# Reviewing a nanobody against Rhodobacterales acetolactate synthase

The target is a protein from Rhodobacterales annotated as acetolactate synthase, and the sequence used may be just one domain of it. The site combines strand residues, the edge of a helix, several loops and the chain's C-terminal end.

Target sequence: MAPAPALYATTAVDAIRTPSGLTVTFHDVVTDAPGLGLAYRFRFVAPDLDPAADYVTTEADLVWLCHAFALPRLAEIGPAPDRIMISLADRPVPFGETAPEAVQFFEAYALQGTECVWQGF

Starting nanobody (VHH): QVQLVESGGGLVQAGGSLRLSCAASGRISSLRGMGWFRQAQGKEREFVATIFRAGGDTYYTNSVKGRFTISRDDATNTVYLQMNSLKPEDTAIYYCAAQSGRASGKIFSDKSYNYWGQGTQVTVSS

Folding the sequences together gives this model.
């Protein structure tokens, strides 16, 4: 199943400023259900993303995006997901591709009540 | 702080199958992902497959999609690479690798993996 395309024109999406001061734009949401259930994947593009960015700072941006952007929009997508994925890349990446030249960070969160909760490996 | 031990390599004829295992021990709760890289004679080490936490988030290099499957057994902290329809070009040393939370932002580069196994040889004869 091809991922759902971004519903919105790429030129009209407002920039988002994360807590670290990074400017990101929402790219799309991809939904799929790999073996552990329904995942909603919110994908963002940040052209200025530094490959050597401090991970603690970047993780804070990812969890903030989960709370500030993804949670309020879950009902518009469908049923409650088992996982929310937040990804941040310096360029658009086709879903399912590794794109080894791209700078990418992403994390998965469980939805516990109204919270995005990181879980270890 | 994390130890990775591979097993399952060997010699197999083209079209055959092998299953690689990587048992992880130590401070594994901090890992973001585990996966496999391979290095053929005279070539750079290349990404093969990764499984990230959240279980089921798997990624593959294009040349193995549809033939290789990565999976995880949480009870034993072991990651498997099931390799089917093997081809001579799959011949390489296969390395288990694990990615911690402090990894580089090029998450499919070998530079983003902090822990490595010893390698296991896979040889596919024609």

All structures and binding outcomes here are computed predictions, and none comes from an assay. Numbering is sequential along each chain and follows no antibody scheme. Each round makes swaps in the binder and compares the result with the template, the best design so far.

## Round 1: p.Gly55Asn + p.Ile107Val

Binder Gly55, in CDR2, grazes target Leu36 and Arg83, while Ile107, in CDR3, packs against target Gln104 and Phe106. The pair is predicted to be strongly unfavorable and is dropped. No reliable pose emerges. Valine's shorter reach may loosen the packing, but either swap could be responsible.

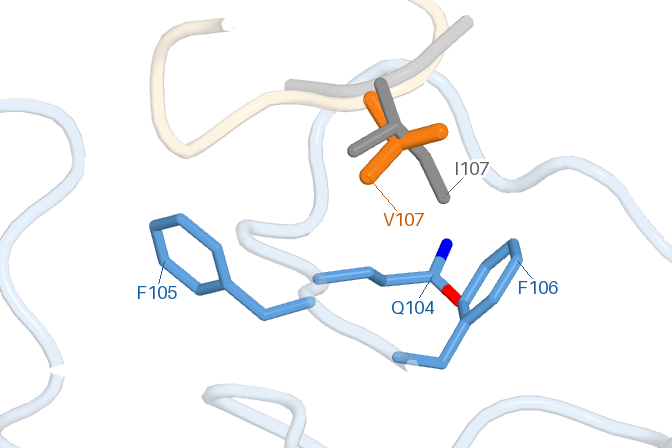
The p.Ile107Val swap near target Gln104, Phe105 and Phe106, with the old side chain gray, the new one orange and target residues blue. Dashes in these pictures mark polar contacts in a single prediction; only those that persist from model to model count as bonds in the text.

## Round 2: p.Asp57Asn + p.Ile107Thr

Binder Asp57, in CDR2, forms salt bridges with target Arg41 and Arg83, and Ile107 rests on target Gln104 and Phe106. Applied to the template, these swaps strongly disfavor predicted binding and are discarded. The binder finds no convincing placement, plausibly because it gives up both a complementary charge and nonpolar surface.

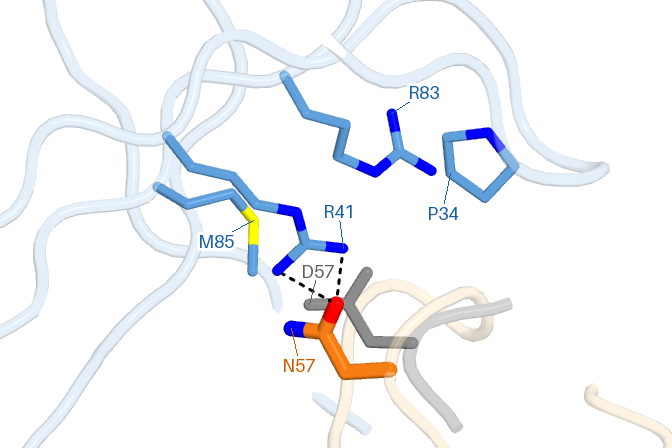
The p.Asp57Asn swap with target Pro34, Arg41, Arg83 and Met85.

## Round 3: p.Arg53Met + p.Ala54Gln

In CDR2, binder Arg53 pairs with target Glu107, lies along Trp118 through Phe121 and hydrogen-bonds to the Gln119 backbone. Binder Ala54 hydrogen-bonds through its backbone to target Arg83. If both swaps are introduced, binding is expected to stay about the same, so the template stands.

Met53 keeps only target Phe121, and binder Met34 loses that ring. However, Gln54 packs on target Ala108 and Trp118 and hydrogen-bonds to the Ala108 and Gly120 backbones, while binder Gly55 takes over the bond to Arg83. Gains may offset losses, or the arginine may contribute less than its contacts suggest.

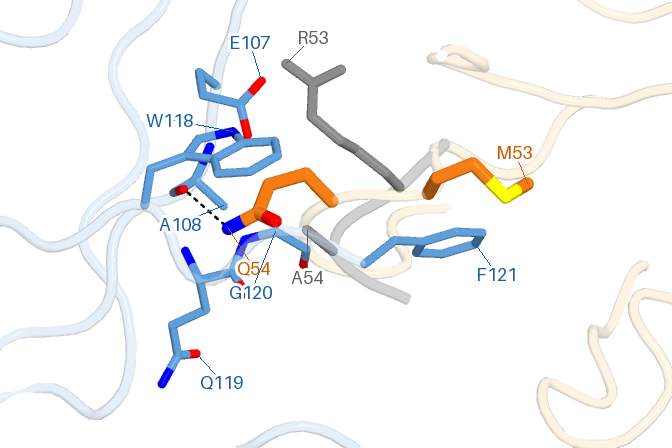
The p.Arg53Met + p.Ala54Gln swaps with target Glu107, Ala108 and Trp118 through Phe121, the old binder overlaid on the new pose.

## Round 4: p.Leu31Gln + p.Gly56Thr

Binder Leu31, in CDR1, packs against target Phe121, and Gly56, in CDR2, brushes target Pro34. The computed effect is highly unfavorable, with no dependable pose, and neither swap is kept. A polar amide may suit the phenyl ring poorly, or branched threonine may strain CDR2.

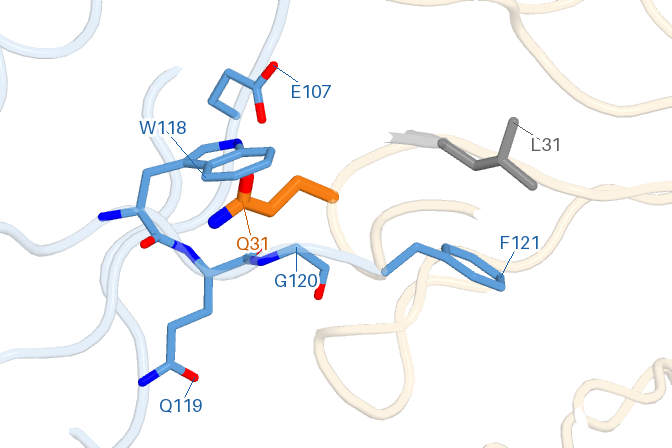
The p.Leu31Gln swap, overlaid on the earlier pose, with target Glu107 and Trp118 through Phe121.

## Round 5: p.Arg32Pro + p.Arg53Thr

Binder Arg32, in CDR1, leans on target Tyr55, while Arg53 contacts target Glu107 and the C-terminal residues. On the template, this pair sharply disfavors modelled binding and is set aside. The complex is too uncertain to interpret, although proline could distort CDR1 as well as removing a long, charged side chain.

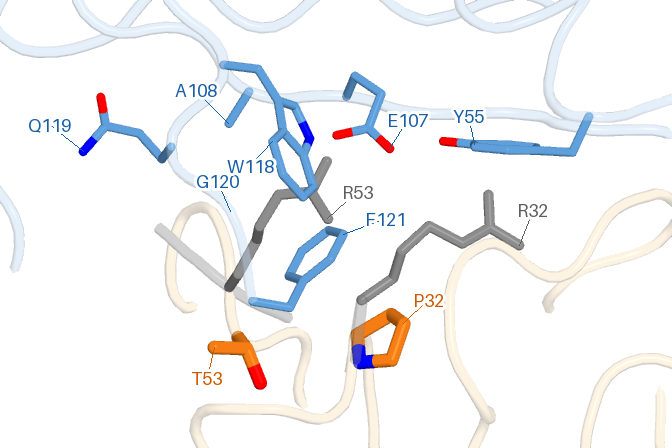
The p.Arg32Pro + p.Arg53Thr swaps with target Tyr55, Glu107, Ala108 and Trp118 through Phe121.

## Round 6: p.Gly105Ala + p.Lys106Asn

In CDR3, binder Gly105 makes backbone-to-backbone hydrogen bonds with target Pro51 and Gln104, and Lys106 skims target Pro100 through Val103. With these swaps, binding is predicted to weaken greatly, and the template is unchanged. No credible pose forms. The close backbone approach may leave no room for even a methyl group, though losing the lysine could also matter.

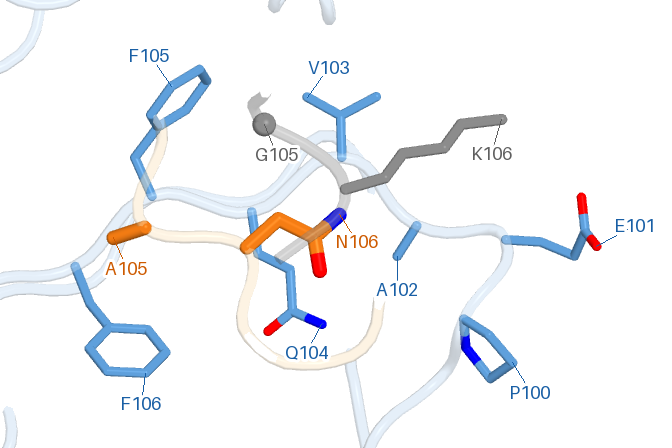
The p.Gly105Ala + p.Lys106Asn swaps, overlaid on the earlier pose, with target Pro100 through Phe106.

## Round 7: p.Leu31Met + p.Arg53Ala

Binder Leu31 and Arg53 both touch target Phe121, and the arginine also holds its salt bridge to target Glu107. The prediction is strongly favorable, and this variant becomes the template.

Met31 stays on target Phe121, and Ala53 sits against Gly120 and Phe121. Binder Arg32 gains target Trp118, and binder Arg102 gains a salt bridge to target Asp54 and packing on Val56. Binder Ala54 loses its bond to target Arg83. A small residue at 53 and a flexible one at 31 may let the loops settle better, but their contributions cannot be separated.

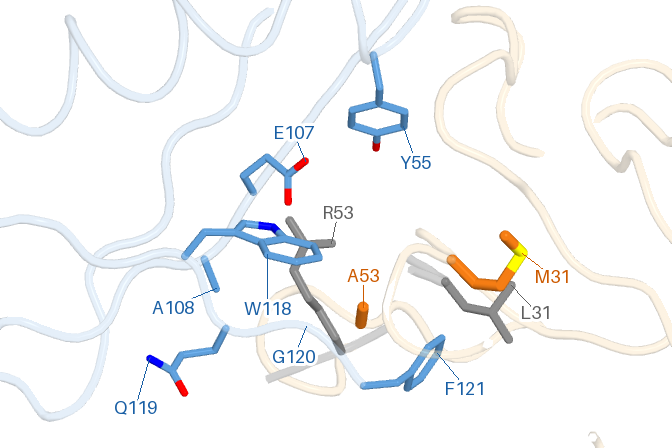
The p.Leu31Met + p.Arg53Ala swaps with target Tyr55, Glu107, Ala108 and Trp118 through Phe121.

## Round 8: p.Gly33Leu + p.Tyr59Ser

Binder Gly33, in CDR1, barely reaches target Phe121, whereas Tyr59, in CDR2, covers target Gly96, Glu97, Thr98 and Phe106. Applied to the template, the pair heavily disfavors predicted binding and is dropped. The binder's placement is unresolved. Serine cannot replace the ring's broad surface, and leucine may crowd CDR1.

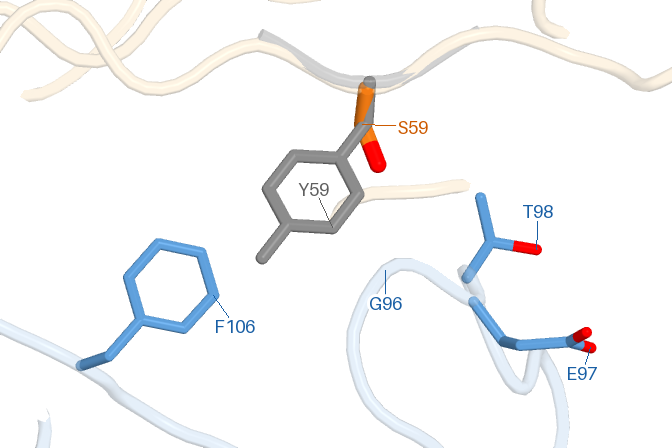
The p.Tyr59Ser swap, overlaid on the earlier pose, with target Gly96, Glu97, Thr98 and Phe106.

## Round 9: p.Asp57Glu + p.Arg102Ile

Binder Asp57 pairs with target Arg41, while Arg102, in CDR3, pairs with target Asp54 and packs on Val56. If these swaps are made, binding is expected to weaken, so neither is retained.

Glu57 preserves the salt bridge and adds packing on target Met85 and Phe106, but Ile102 only grazes its partners. Binder Arg32, Met34 and Ala54 lose target Trp118, Phe121 and Ala108, respectively. The missing charge pair at 102 is a likely cause, though the longer acid could also shift the binder.

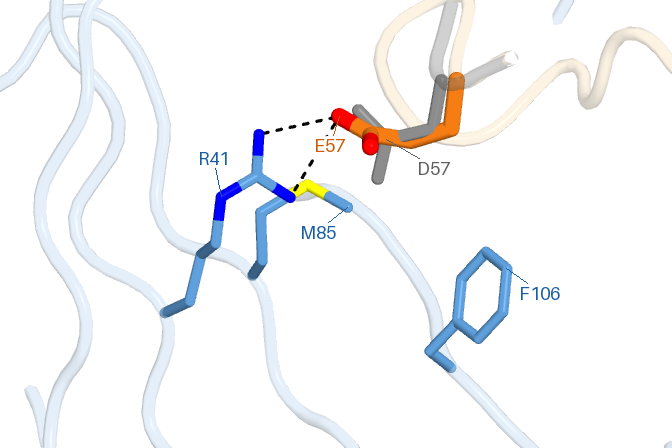
The p.Asp57Glu swap with target Arg41, Met85 and Phe106.

## Round 10: p.Ala103Phe + p.Ile107Arg

Binder Ala103, in CDR3, lightly touches target Ala53 through Tyr55 and Phe105, and Ile107 packs on target Gln104 and Phe106. The modelled effect is very unfavorable, and the template stays.

Phe103 reaches target Tyr55. Arg107 packs on target Phe106 and bonds to its backbone but leaves Gln104, and binder Met31 gains a backbone bond to target Phe121. However, binder Ala53 loses target Gly120, and binder Gly101 loses its backbone bonds to target Tyr55 and Val56. The added bulk probably displaces CDR3 from the helix.

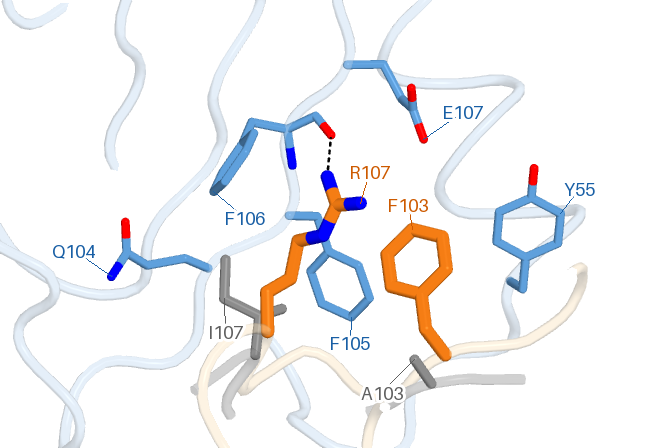
The p.Ala103Phe + p.Ile107Arg swaps with target Tyr55 and Gln104 through Glu107.

## Round 11: p.Ala53Leu + p.Arg102Ser

Binder Ala53 lies against target Gly120 and Phe121, and Arg102 engages target Asp54 and Val56. Together the swaps strongly disfavor computed binding and are not carried forward.

Leu53 retains only target Phe121, Ser102 makes no stable contact, and binder Lys106 loses target Ala102. As in round 9, removing Arg102 accompanies a predicted decline, suggesting that its charge and reach matter. Leucine's bulk may add to the cost.

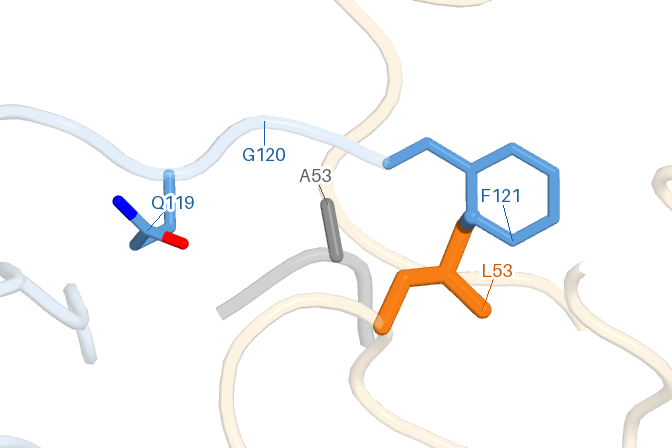
The p.Ala53Leu swap with target Gln119, Gly120 and Phe121.

## Round 12: p.Arg32Lys + p.Gly56Tyr

Binder Arg32 packs on target Tyr55 and Trp118 and forms salt bridges with Glu59 and Glu107. Binder Gly56 just brushes target Leu36. With both swaps introduced, binding is predicted to improve, and the variant becomes the template.

Lys32 keeps target Tyr55 and both salt bridges but releases Trp118, while Tyr56 packs against target Leu36 and Phe121. Binder Met34, Ala54 and Lys106 lose packing on target Phe121, Ala108 and Glu101, respectively. The new ring plausibly outweighs these losses by covering nonpolar surface, although neither swap is tested alone.

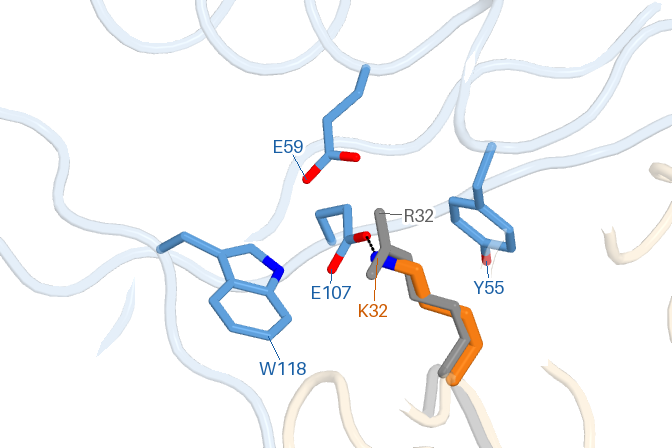
The p.Arg32Lys swap with target Tyr55, Glu59, Glu107 and Trp118.

## Round 13: p.Gly33Leu + p.Gly105Pro

Binder Gly33 grazes target Phe121, and Gly105 hydrogen-bonds to the backbone of target Gln104. The pair is computed to be strongly unfavorable and is discarded. No trustworthy pose results. Proline lacks an amide hydrogen and restricts the backbone, which could break that pairing, but Leu33 may also be responsible.

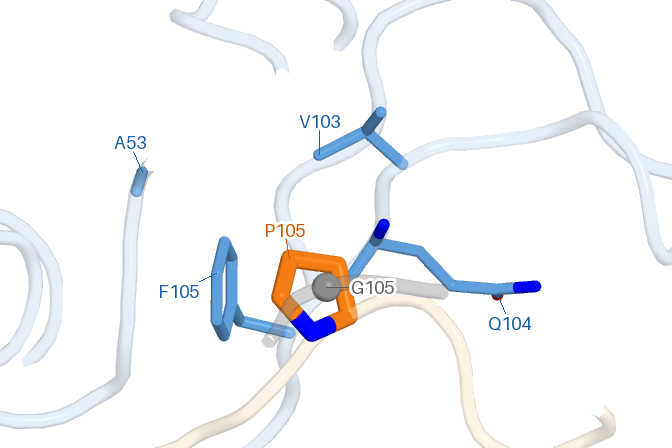
The p.Gly105Pro swap, overlaid on the earlier pose, with target Ala53, Val103, Gln104 and Phe105.

## Round 14: p.Ile28Gly + p.Tyr59Ile

Binder Ile28, in CDR1, has marginal contact with target Phe121, while Tyr59 lies across target Gly96 through Thr98. Applied to the template, these swaps greatly disfavor predicted binding and are dropped. Docking is uncertain. Isoleucine, like serine, may fail to replace the flat ring, and glycine could loosen CDR1.

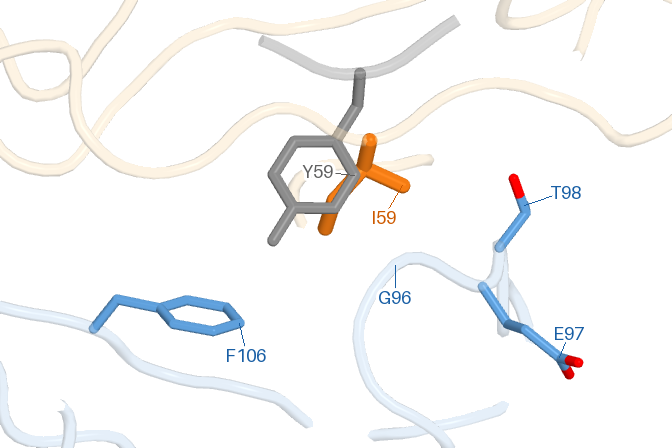
The p.Tyr59Ile swap with target Gly96, Glu97, Thr98 and Phe106.

## Round 15: p.Gly33Ala + p.Ser104Arg

Binder Gly33 skims target Phe121, and Ser104, in CDR3, skims target Ala53 and Phe105. If both are swapped, binding is expected to weaken sharply, so the template stands. No clear pose appears, and these faint contacts do not explain why. Both positions may simply have little room.

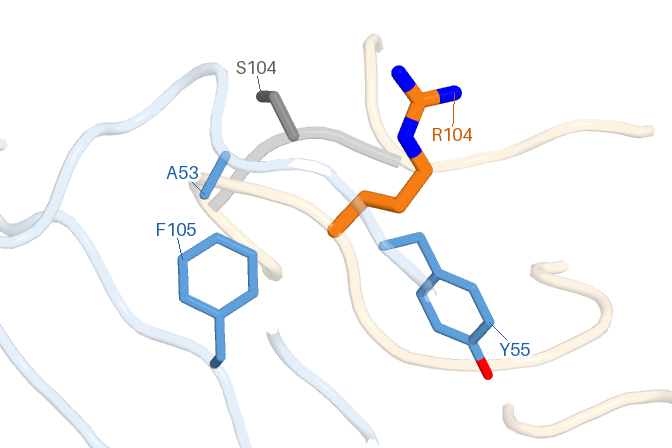
The p.Ser104Arg swap with target Ala53, Tyr55 and Phe105.

## The resulting design: p.Leu31Met + p.Arg32Lys + p.Arg53Ala + p.Gly56Tyr

The best design comes from round 12 and includes the round 7 swaps. Its modelled interface is confident, and it is predicted to bind far better than the starting nanobody.

Final sequence: QVQLVESGGGLVQAGGSLRLSCAASGRISSMKGMGWFRQAQGKEREFVATIFAAGYDTYYTNSVKGRFTISRDDATNTVYLQMNSLKPEDTAIYYCAAQSGRASGKIFSDKSYNYWGQGTQVTVSS

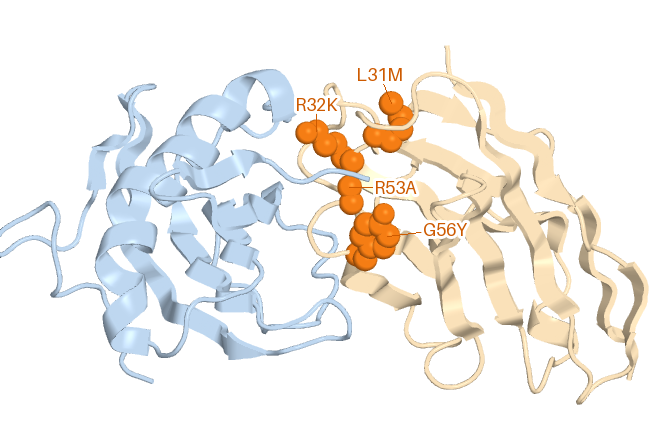
The whole final complex, with the target pale blue, the binder pale orange and side chains that differ from the start as orange spheres.

## What the predictions favor

The predictions favor nonpolar packing around target Phe121, supplied by binder Met31, a small Ala53 and an aromatic Tyr56, with framework Arg72 alongside. Target Phe106 is a second hub, covered by binder Phe52, Ala54 and Ile107. Binder Tyr59 and Phe108 place rings against the target loop at Thr98.

Complementary charges surround this packing. The favored binder offers positive side chains at 32 for target Glu59 and Glu107, at 102 for target Asp54 and at 106 for target Glu101, plus an acid at 57 for target Arg41. Binder Gly101 and Gly105 bring CDR3 close enough to hydrogen-bond with the target backbone.

The predictions argue against replacing binder Gly33, Tyr59, Arg102, Gly105 or Ile107, and against adding bulk at 103 or 104. Because every swap is tested in a pair, these cautions remain inferences, firmest where different pairings give the same result.